# Substitutions in a nanobody against a HicB family antitoxin

The target was a HicB family antitoxin from a type II toxin-antitoxin system of an uncultured Slackia species, and the sequence used may be just one domain of it.

Target sequence: MGKYIYDAVLTPEEEGGYSVDVPALPGCFTCGDDYRDAVFMAADAMKTWIAAALADGRALPPYERAEAPEGCERVSVFVEALED

Starting nanobody (VHH): DVQLVESGGGSVQAGGSLRLSCAASGRSLRILHGAWFRQAPGKEREFVVAIRVKFGTISYADSVKGRFTISVDNAKDTVYLQMNSLKPEDTAVYYCAAVIRNLITGKMGTYWGLGTQVTVSS

A model of the two together, with the target as the first chain:
Amino acid sequence: MGKYIYDAVLTPEEEGGYSVDVPALPGCFTCGDDYRDAVFMAADAMKTWIAAALADGRALPPYERAEAPEGCERVSVFVEALED
Amino acid sequence: DVQLVESGGGSVQAGGSLRLSCAASGRSLRILHGAWFRQAPGKEREFVVAIRVKFGTISYADSVKGRFTISVDNAKDTVYLQMNSLKPEDTAVYYCAAVIRNLITGKMGTYWGLGTQVTVSS
């Protein structure tokens, strides 16, 4: 079980909820109904991304602090994922 | 429920261009985030390009930067991929993904298409 941390950017949407992306993990995105759900969904999307990268033998990106646009929230998300 | 359907794939000579479309089925939708992925035979699916519609921010895989362009037309509920200067290594099944809000129910979700084949011959 590997331990990983990356920053998610949560973008509040007009009718509520957040869209979510993880800039260090290209293509890692999701959404959530509120802040807590969005953080949970970020962790889930990260686990899926990491599992796919490891299955493909790709090296994982280093941690980098994400820049969040004005009005967005940056949150560091910890996940555990099975290696290979 | 929302479904994404890709079209516009096909065969083309190296150096050519193709435009892929990804139409979201349903009524009263808003595409918030669009993306394209691809999977070549014997390889895992890889990221190609994504757009955050709210900010117009586009992220590219290094291998396609300068050659591919993504756009979203919310009037048609469609995500596009313009592929220029195609190379044989661009041969893959291309998948659309999107974050979409249903404006009637307020529900947001992440959806994936079933893919469309692009073949680039030398």
């Amino acid at each position: 079980m590997g331990k990983y941390i990356y920053d998610a950017v949560l973008t509040p949407e007009e009718e509520g909820g957040y869209s979510v992306d993880v800039p260090a993990l290209p293509g890692c995105f999701t959404c959530g109904d509120d802040y807590r759900d969005a953080v949970f969904m970020a962790a889930d999307a990260m686990k899926t991304w990491i599992a796919a990268a490891l299955a493909d033998g790709r090296a994982l990106p280093p941690y980098e602090r994400a820049e969040a646009p004005e009005g967005c929230e940056r949150v560091s998300v910890f996940v555990e994922a099975l290696e290979d | 429920d929302v479904q994404l359907v890709e079209s516009g794939g096909g065969s083309v000579q190296a150096g050519g261009s193709l435009r892929l479309s990804c139409a979201a089925s349903g009524r009263s939708l808003r595409i918030l985030h669009g993306a394209w992925f691809r999977q070549a035979p014997g390889k895992e699916r890889e990221f190609v390009v994504a757009i955050r519609v709210k900010f117009g921010t586009i992220s590219y895989a290094d291998s396609v930067k300068g050659r591919f362009t993504i756009s979203v037309d919310n009037a048609k509920d469609t995500v596009y991929l313009q592929m220029n200067s195609l190379k044989p290594e661009d041969t893959a099944v291309y998948y659309c993904a999107a974050v979409i809000r249903n404006l009637i129910t307020g529900k947001m979700g992440t959806y994936w298409g079933l893919g469309t084949q692009v073949t680039v011959s030398s």

The site lay mostly on the target's strands, around T11 to E13, G16 to D21 and F29 to G32. It extended to loops carrying E14, E15, P26, G27, D33, P69 and C72, and to D56 in a helix.

Every structure and binding effect described here was computed, and none was measured. Each variant was built on the best design up to that point, called the reference, and compared with it. Numbering is sequential along each chain and follows no antibody scheme.

## 1. A97G

A97G, in CDR3, was predicted to be harmless. The alanine methyl had rested against the target's F29, whereas glycine kept no steady contact. The binder's R52 and K54 gained some packing while other contacts lapsed. That methyl seemed dispensable, but removing it brought no advantage, and the reference stayed.

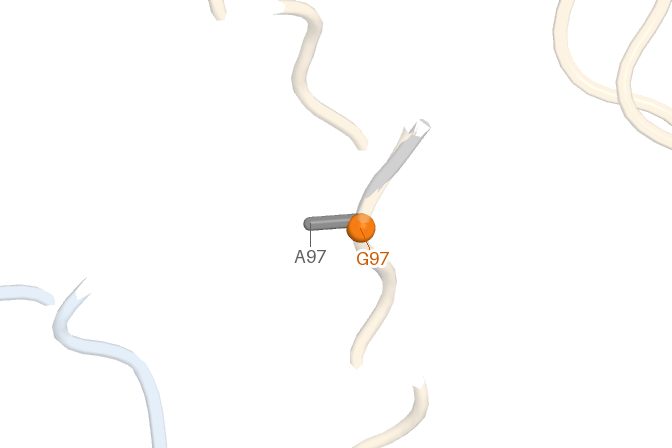
A97G with the old binder laid onto the new pose, old side chain in gray and new in orange; target residues would be blue, but none is close enough to be drawn. Dashes in these pictures mark polar contacts in a single prediction; the discussion ignores those that don't recur across predictions.

## 2. K54M

The predicted effect of K54M, in CDR2, was negative. Lysine had hydrogen-bonded to the backbone of the target's P12, while methionine lay against E13 and E14. Methionine has similar reach but no charge or side-chain donor, so it probably made a poor replacement beside this acidic stretch. K54 was kept.

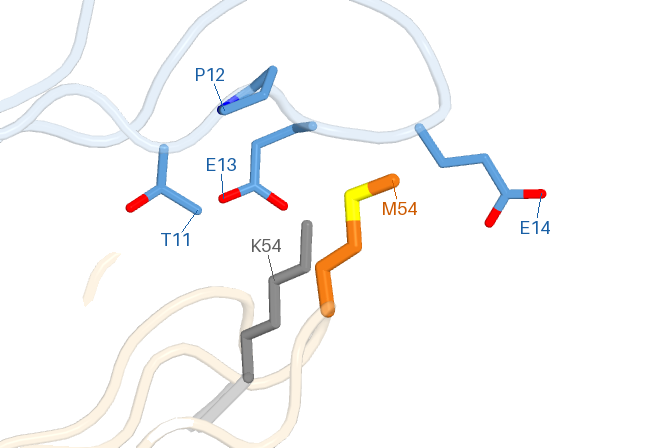
K54M, shown with target residues T11, P12, E13 and E14.

## 3. M108L and G109R

M108L and G109R, neighbors in CDR3, together scored level with the reference. Methionine had spanned the target's G17, Y18 and C31, and the shorter leucine reached only C31. Arginine formed a salt bridge with the target's D33, where glycine had merely grazed C31. The loss and gain may have canceled, or neither may have mattered much. Neither was retained.

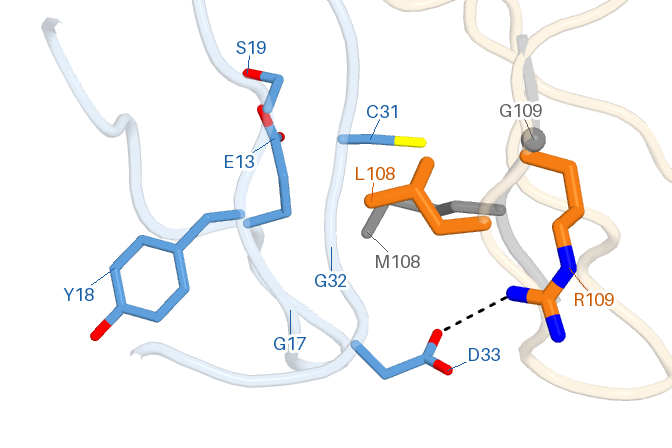
M108L and G109R, with the target's E13, G17, Y18, S19, C31, G32 and D33.

## 4. F55R

F55R, in CDR2, underperformed in silico by a wide margin. Phenylalanine had covered the target's T11, P69 and C72. Arginine stayed on P69 but left the other two and formed a salt bridge with D21. This largely nonpolar patch probably suited a charged group badly, and the new ion pair did not compensate. The substitution was dropped.

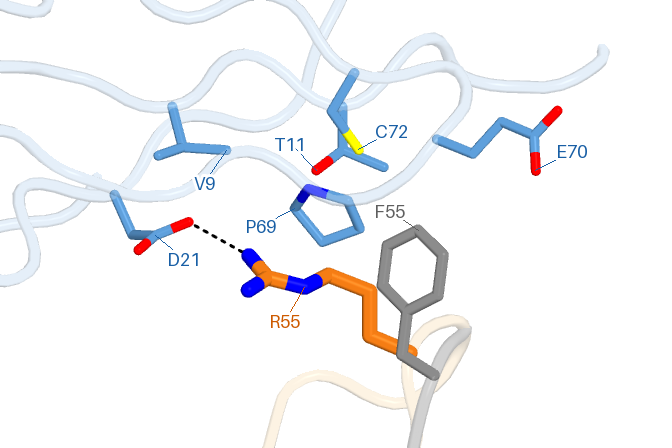
F55R among target residues V9, T11, D21, P69, E70 and C72.

## 5. L32E and T110Y

Combining L32E in CDR1 with T110Y in CDR3 was predicted to be very harmful. Leucine had leaned on the target's E13, and glutamate put a like charge beside it. Tyrosine touched the target's F29, as threonine had, while the binder's K54 lost its backbone hydrogen bond. Charge repulsion was a plausible cause, though the bulkier tyrosine could also have contributed. Both were discarded.

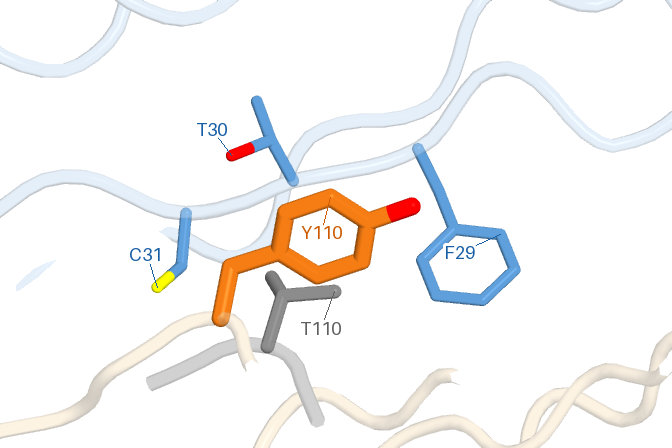
T110Y beside the target's F29, T30 and C31.

## 6. A35Q and R52Y

A35Q in CDR1 and R52Y in CDR2 had a neutral predicted effect as a pair. Alanine had sat against the target's F29, which glutamine only brushed. Arginine had made a hydrogen bond to the target's T11 and a salt bridge with D21. Tyrosine instead hydrogen-bonded to D21 and lay against V9 and P69. The salt bridge therefore looked replaceable, at least in this combination. The reference was unchanged.

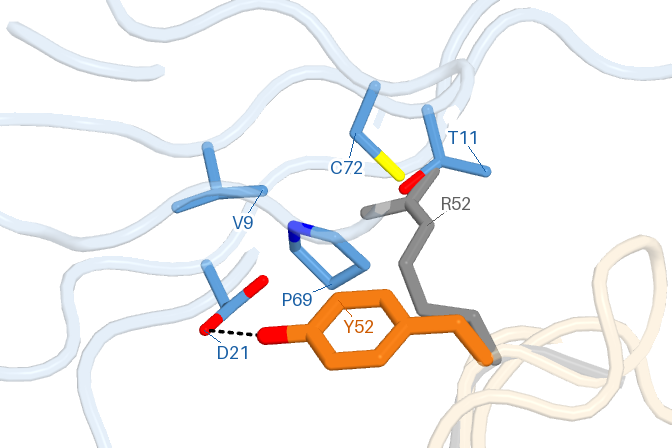
R52Y, with the old binder laid onto the new pose, near target residues V9, T11, D21, P69 and C72.

## 7. K54A and T110E

With K54A in CDR2 and T110E in CDR3, the variant scored far below the reference. Alanine lacked lysine's hydrogen bond to the target's P12 backbone and hardly reached T11. Glutamate exchanged threonine's contact with F29 for packing and a hydrogen bond at the target's T30. The result echoed K54M, but this pair alone could not show which substitution was responsible. Neither was carried forward.

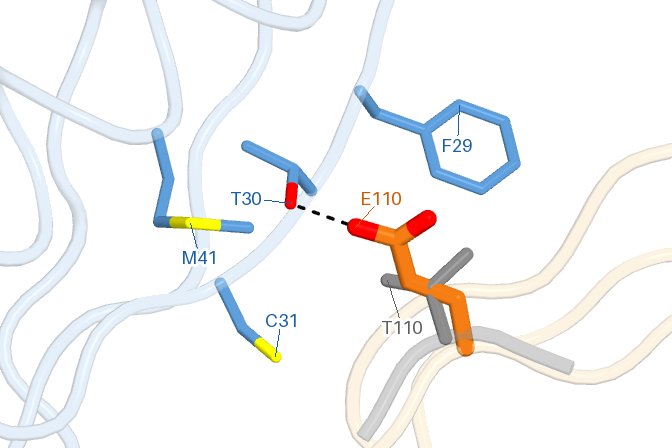
T110E with the target's F29, T30, C31 and M41.

## 8. L32W and F55P

The predicted effect of L32W in CDR1 plus F55P in CDR2 was strongly negative. The original residues had touched the target's E13 and its T11, P69 and C72 patch, respectively. The variant could not be placed reliably on the target, so contacts offered no explanation. Tryptophan's bulk or proline's constraint on the loop backbone might have been at fault, and both were set aside.

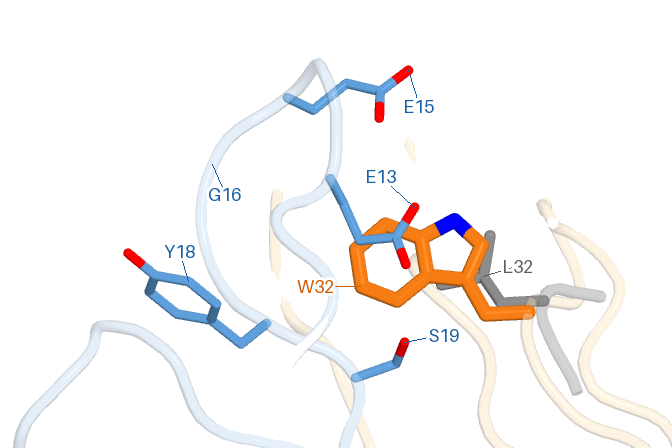
L32W, drawn with target residues E13, E15, G16, Y18 and S19.

## 9. R52Q and L103R

R52Q in CDR2 together with L103R in CDR3 outperformed the reference in silico. Glutamine gave up arginine's bonds to the target's T11 and D21 and only skimmed T11, E13 and S19. At 103, where leucine had made no lasting contact, arginine formed a salt bridge with the target's E15.

The binder's R30 lost its own bridge to E15, and its H33 gained a hydrogen bond to the target's S19. A positive charge may have been better placed at 103, but the substitutions were not tested separately. Both entered the new reference.

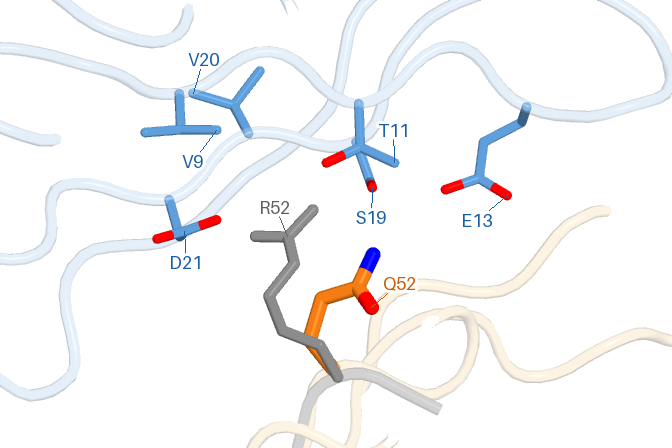
R52Q alongside the target's V9, T11, E13, S19, V20 and D21.

## 10. F55L

F55L was predicted to be helpful and was carried forward. Leucine covered the same target residues as phenylalanine: T11, P69 and C72. Nearby, the binder's Q52 settled against T11 and hydrogen-bonded to E13 and S19, while H33 lost its hold on S19. A smaller side chain that was still nonpolar, unlike the earlier arginine, may have let CDR2 seat more closely.

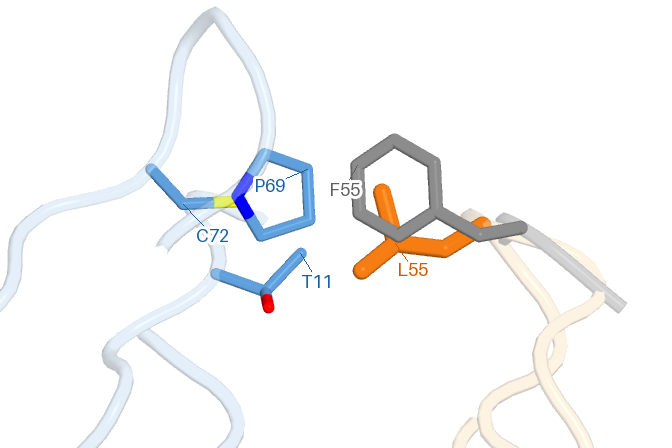
F55L with T11, P69 and C72 of the target.

## 11. R101P and R103Y

R101P and R103Y, both in CDR3, scored far below the reference. Each arginine had formed a salt bridge with the target's E15, and R101 had also hydrogen-bonded to the G16 backbone. Proline merely touched E15, and tyrosine found no steady partner. New bridges from the binder's R30 to E13 and E15 did not rescue the variant. Losing CDR3's charge pairing was a likely cause, although proline could also have distorted the loop. Both arginines stayed.

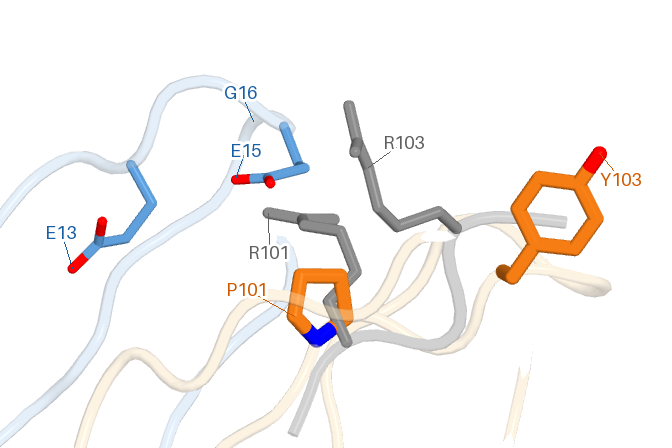
R101P and R103Y near target residues E13, E15 and G16.

## 12. H33I

For H33I, in CDR1, the predicted effect was positive. Histidine had contacted the target's D21 and F29, whereas isoleucine lay against S19 and F29. The binder's A97 also regained contact with F29. A branched hydrocarbon probably fitted beside that aromatic ring better than a polar imidazole. This variant became the reference.

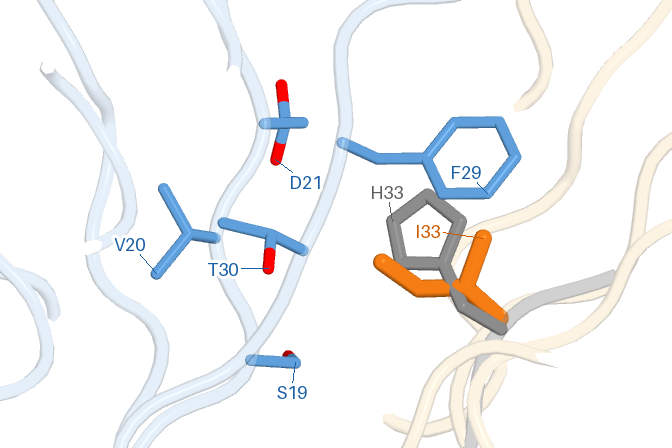
H33I among the target's S19, V20, D21, F29 and T30.

## 13. Q52H and M108W

Q52H in CDR2 with M108W in CDR3 underperformed in silico. Histidine preserved glutamine's contact with the target's T11 and its hydrogen bond to S19, but lost the bond to E13. Tryptophan added E13 and Y18 to methionine's G17 and C31. However, the binder's R101 lost its bridge to E15, and I33 came off S19. The larger rings may have unsettled their neighbors, though neither could be singled out. The pair was rejected.

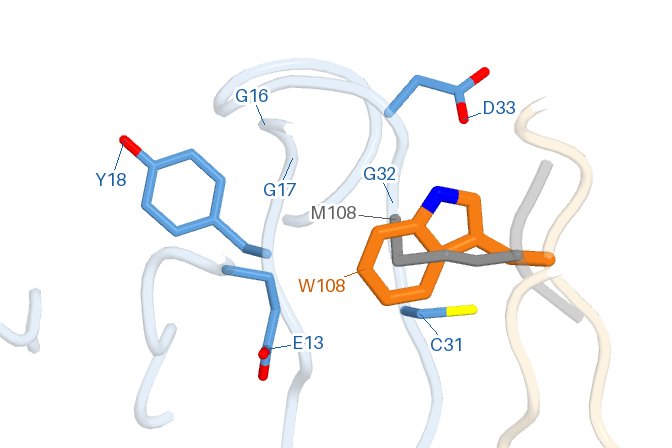
M108W with target residues E13, G16, G17, Y18, C31, G32 and D33.

## 14. T110E

On its own, T110E was predicted to be harmless. Threonine in this reference only grazed the target's F29, T30 and C31. Glutamate rested on T30 and hydrogen-bonded to it, with no evident benefit, and was not adopted. This pointed toward K54A as the problem in variant 7, although the background had changed since then.

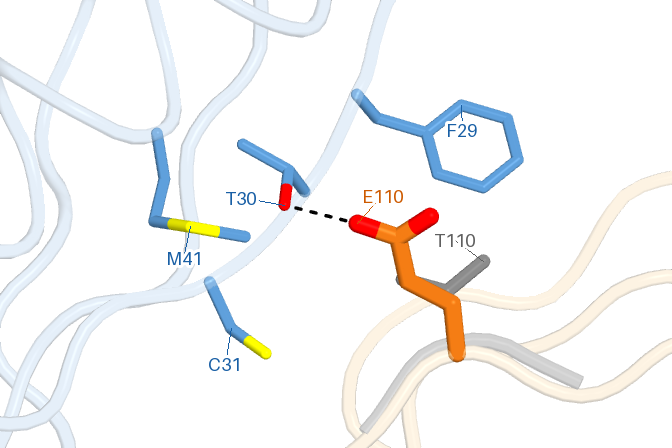
T110E next to F29, T30, C31 and M41 of the target.

## 15. R30S and L32I

R30S and L32I, both in CDR1, scored about even with the reference. Serine gave up arginine's salt bridge to the target's E14 and scarcely reached E15, while isoleucine took over leucine's contact with E13. The E14 bridge seemed expendable, though a new one between the binder's K107 and the target's D33 could have masked its loss. The reference stood.

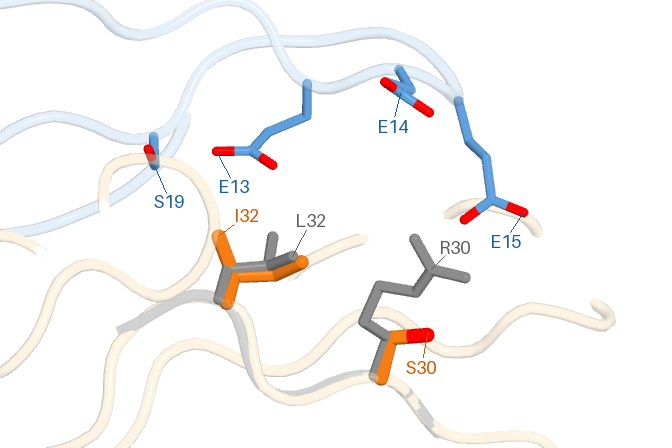
L32I and R30S with the target's E13, E14, E15 and S19.

## 16. L55A

L55A had a neutral predicted effect. Alanine still touched the target's P69 but no longer reached T11 or C72. Full coverage of this patch was apparently unnecessary, which fitted the idea that leucine had helped by being less bulky than phenylalanine. L55 remained.

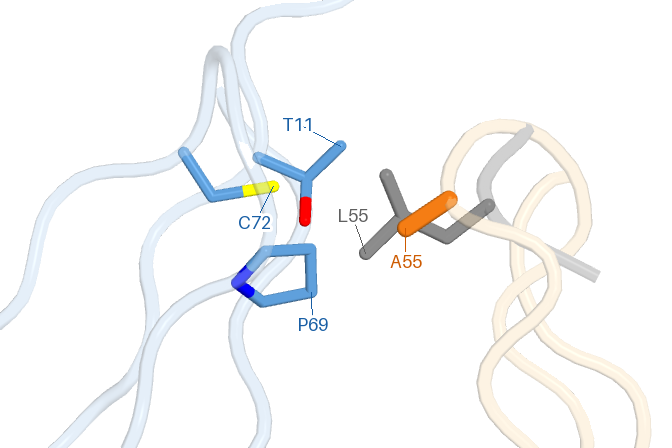
L55A facing target residues T11, P69 and C72.

## 17. L32Y

L32Y neither outperformed nor underperformed in silico. Tyrosine kept leucine's contact with the target's E13 and added packing and a hydrogen bond at E15. Meanwhile, the binder's R101 lost its salt bridge to E15, so one interaction may simply have displaced another. Position 32 could evidently hold an aromatic ring, but leucine was retained.

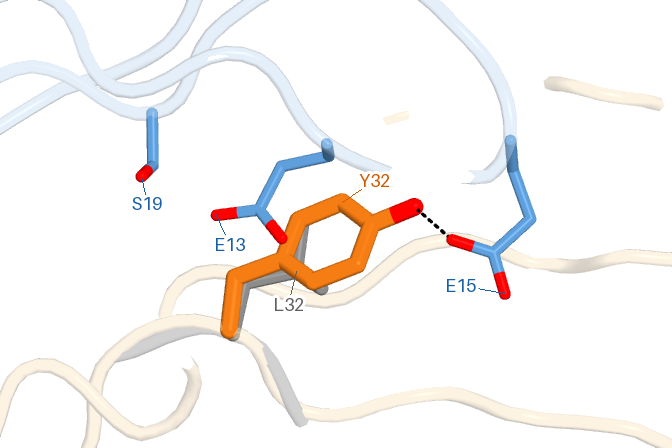
L32Y beside the target's E13, E15 and S19.

## 18. R30Y

R30Y was predicted to be harmless. The salt bridge to the target's E14 disappeared, and tyrosine made no consistent contact in its place. As variant 15 had suggested, this bridge probably contributed little. The reference did not change.

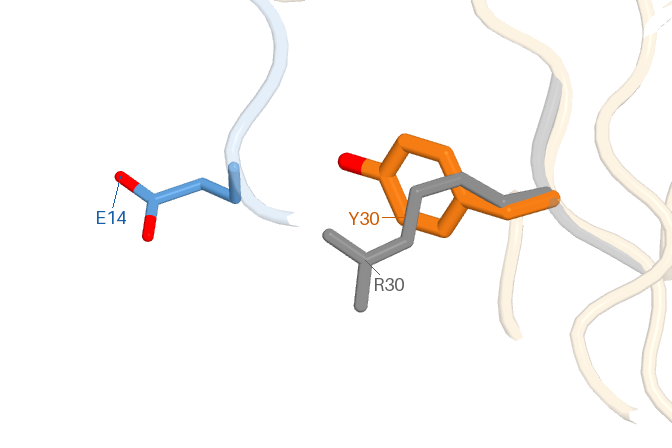
R30Y with E14 of the target.

## The final design

The best design overall was variant 12, carrying H33I, R52Q, F55L and L103R. It scored far above the starting nanobody, and its interface was predicted with confidence.

Final sequence: DVQLVESGGGSVQAGGSLRLSCAASGRSLRILIGAWFRQAPGKEREFVVAIQVKLGTISYADSVKGRFTISVDNAKDTVYLQMNSLKPEDTAVYYCAAVIRNRITGKMGTYWGLGTQVTVSS

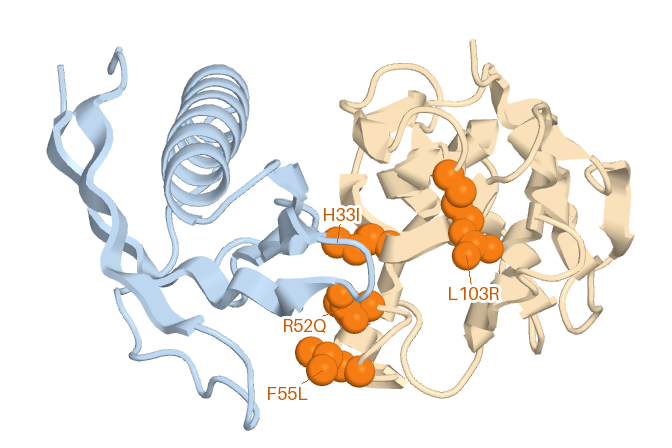
The whole final complex, with the target in pale blue, the binder in pale orange and the side chains that differ from the start as orange spheres.

## What this target wants from a binder

The predictions favored nonpolar cover for the target's F29, supplied by the binder's I33, A35, F37, A97 and V99. Isoleucine did better than histidine at 33, while the methyl at 97 was optional. The binder's F47 lay over P26 and G27, and M108 over G17 and C31, though neither was tested alone.

Along the target's acidic stretch, they favored positive side chains at particular positions: R101 and R103 facing E15, and K54 bonded to the P12 backbone. The binder's R30 was replaceable. In CDR2, the preferred combination was a neutral, polar Q52 bonding to the target's E13 and S19, with a modest nonpolar residue at 55 near P69. Leucine and alanine served about equally there.

The predictions argued against arginine at 55, replacing K54, and removing both CDR3 arginines. Glutamate at 32 and proline at 55 or 101 were also suspect, though each appeared only in a paired substitution. Extra hydrogen bonds from positions 32 and 110 brought no predicted gain, so a new contact was not in itself a sign of a better design.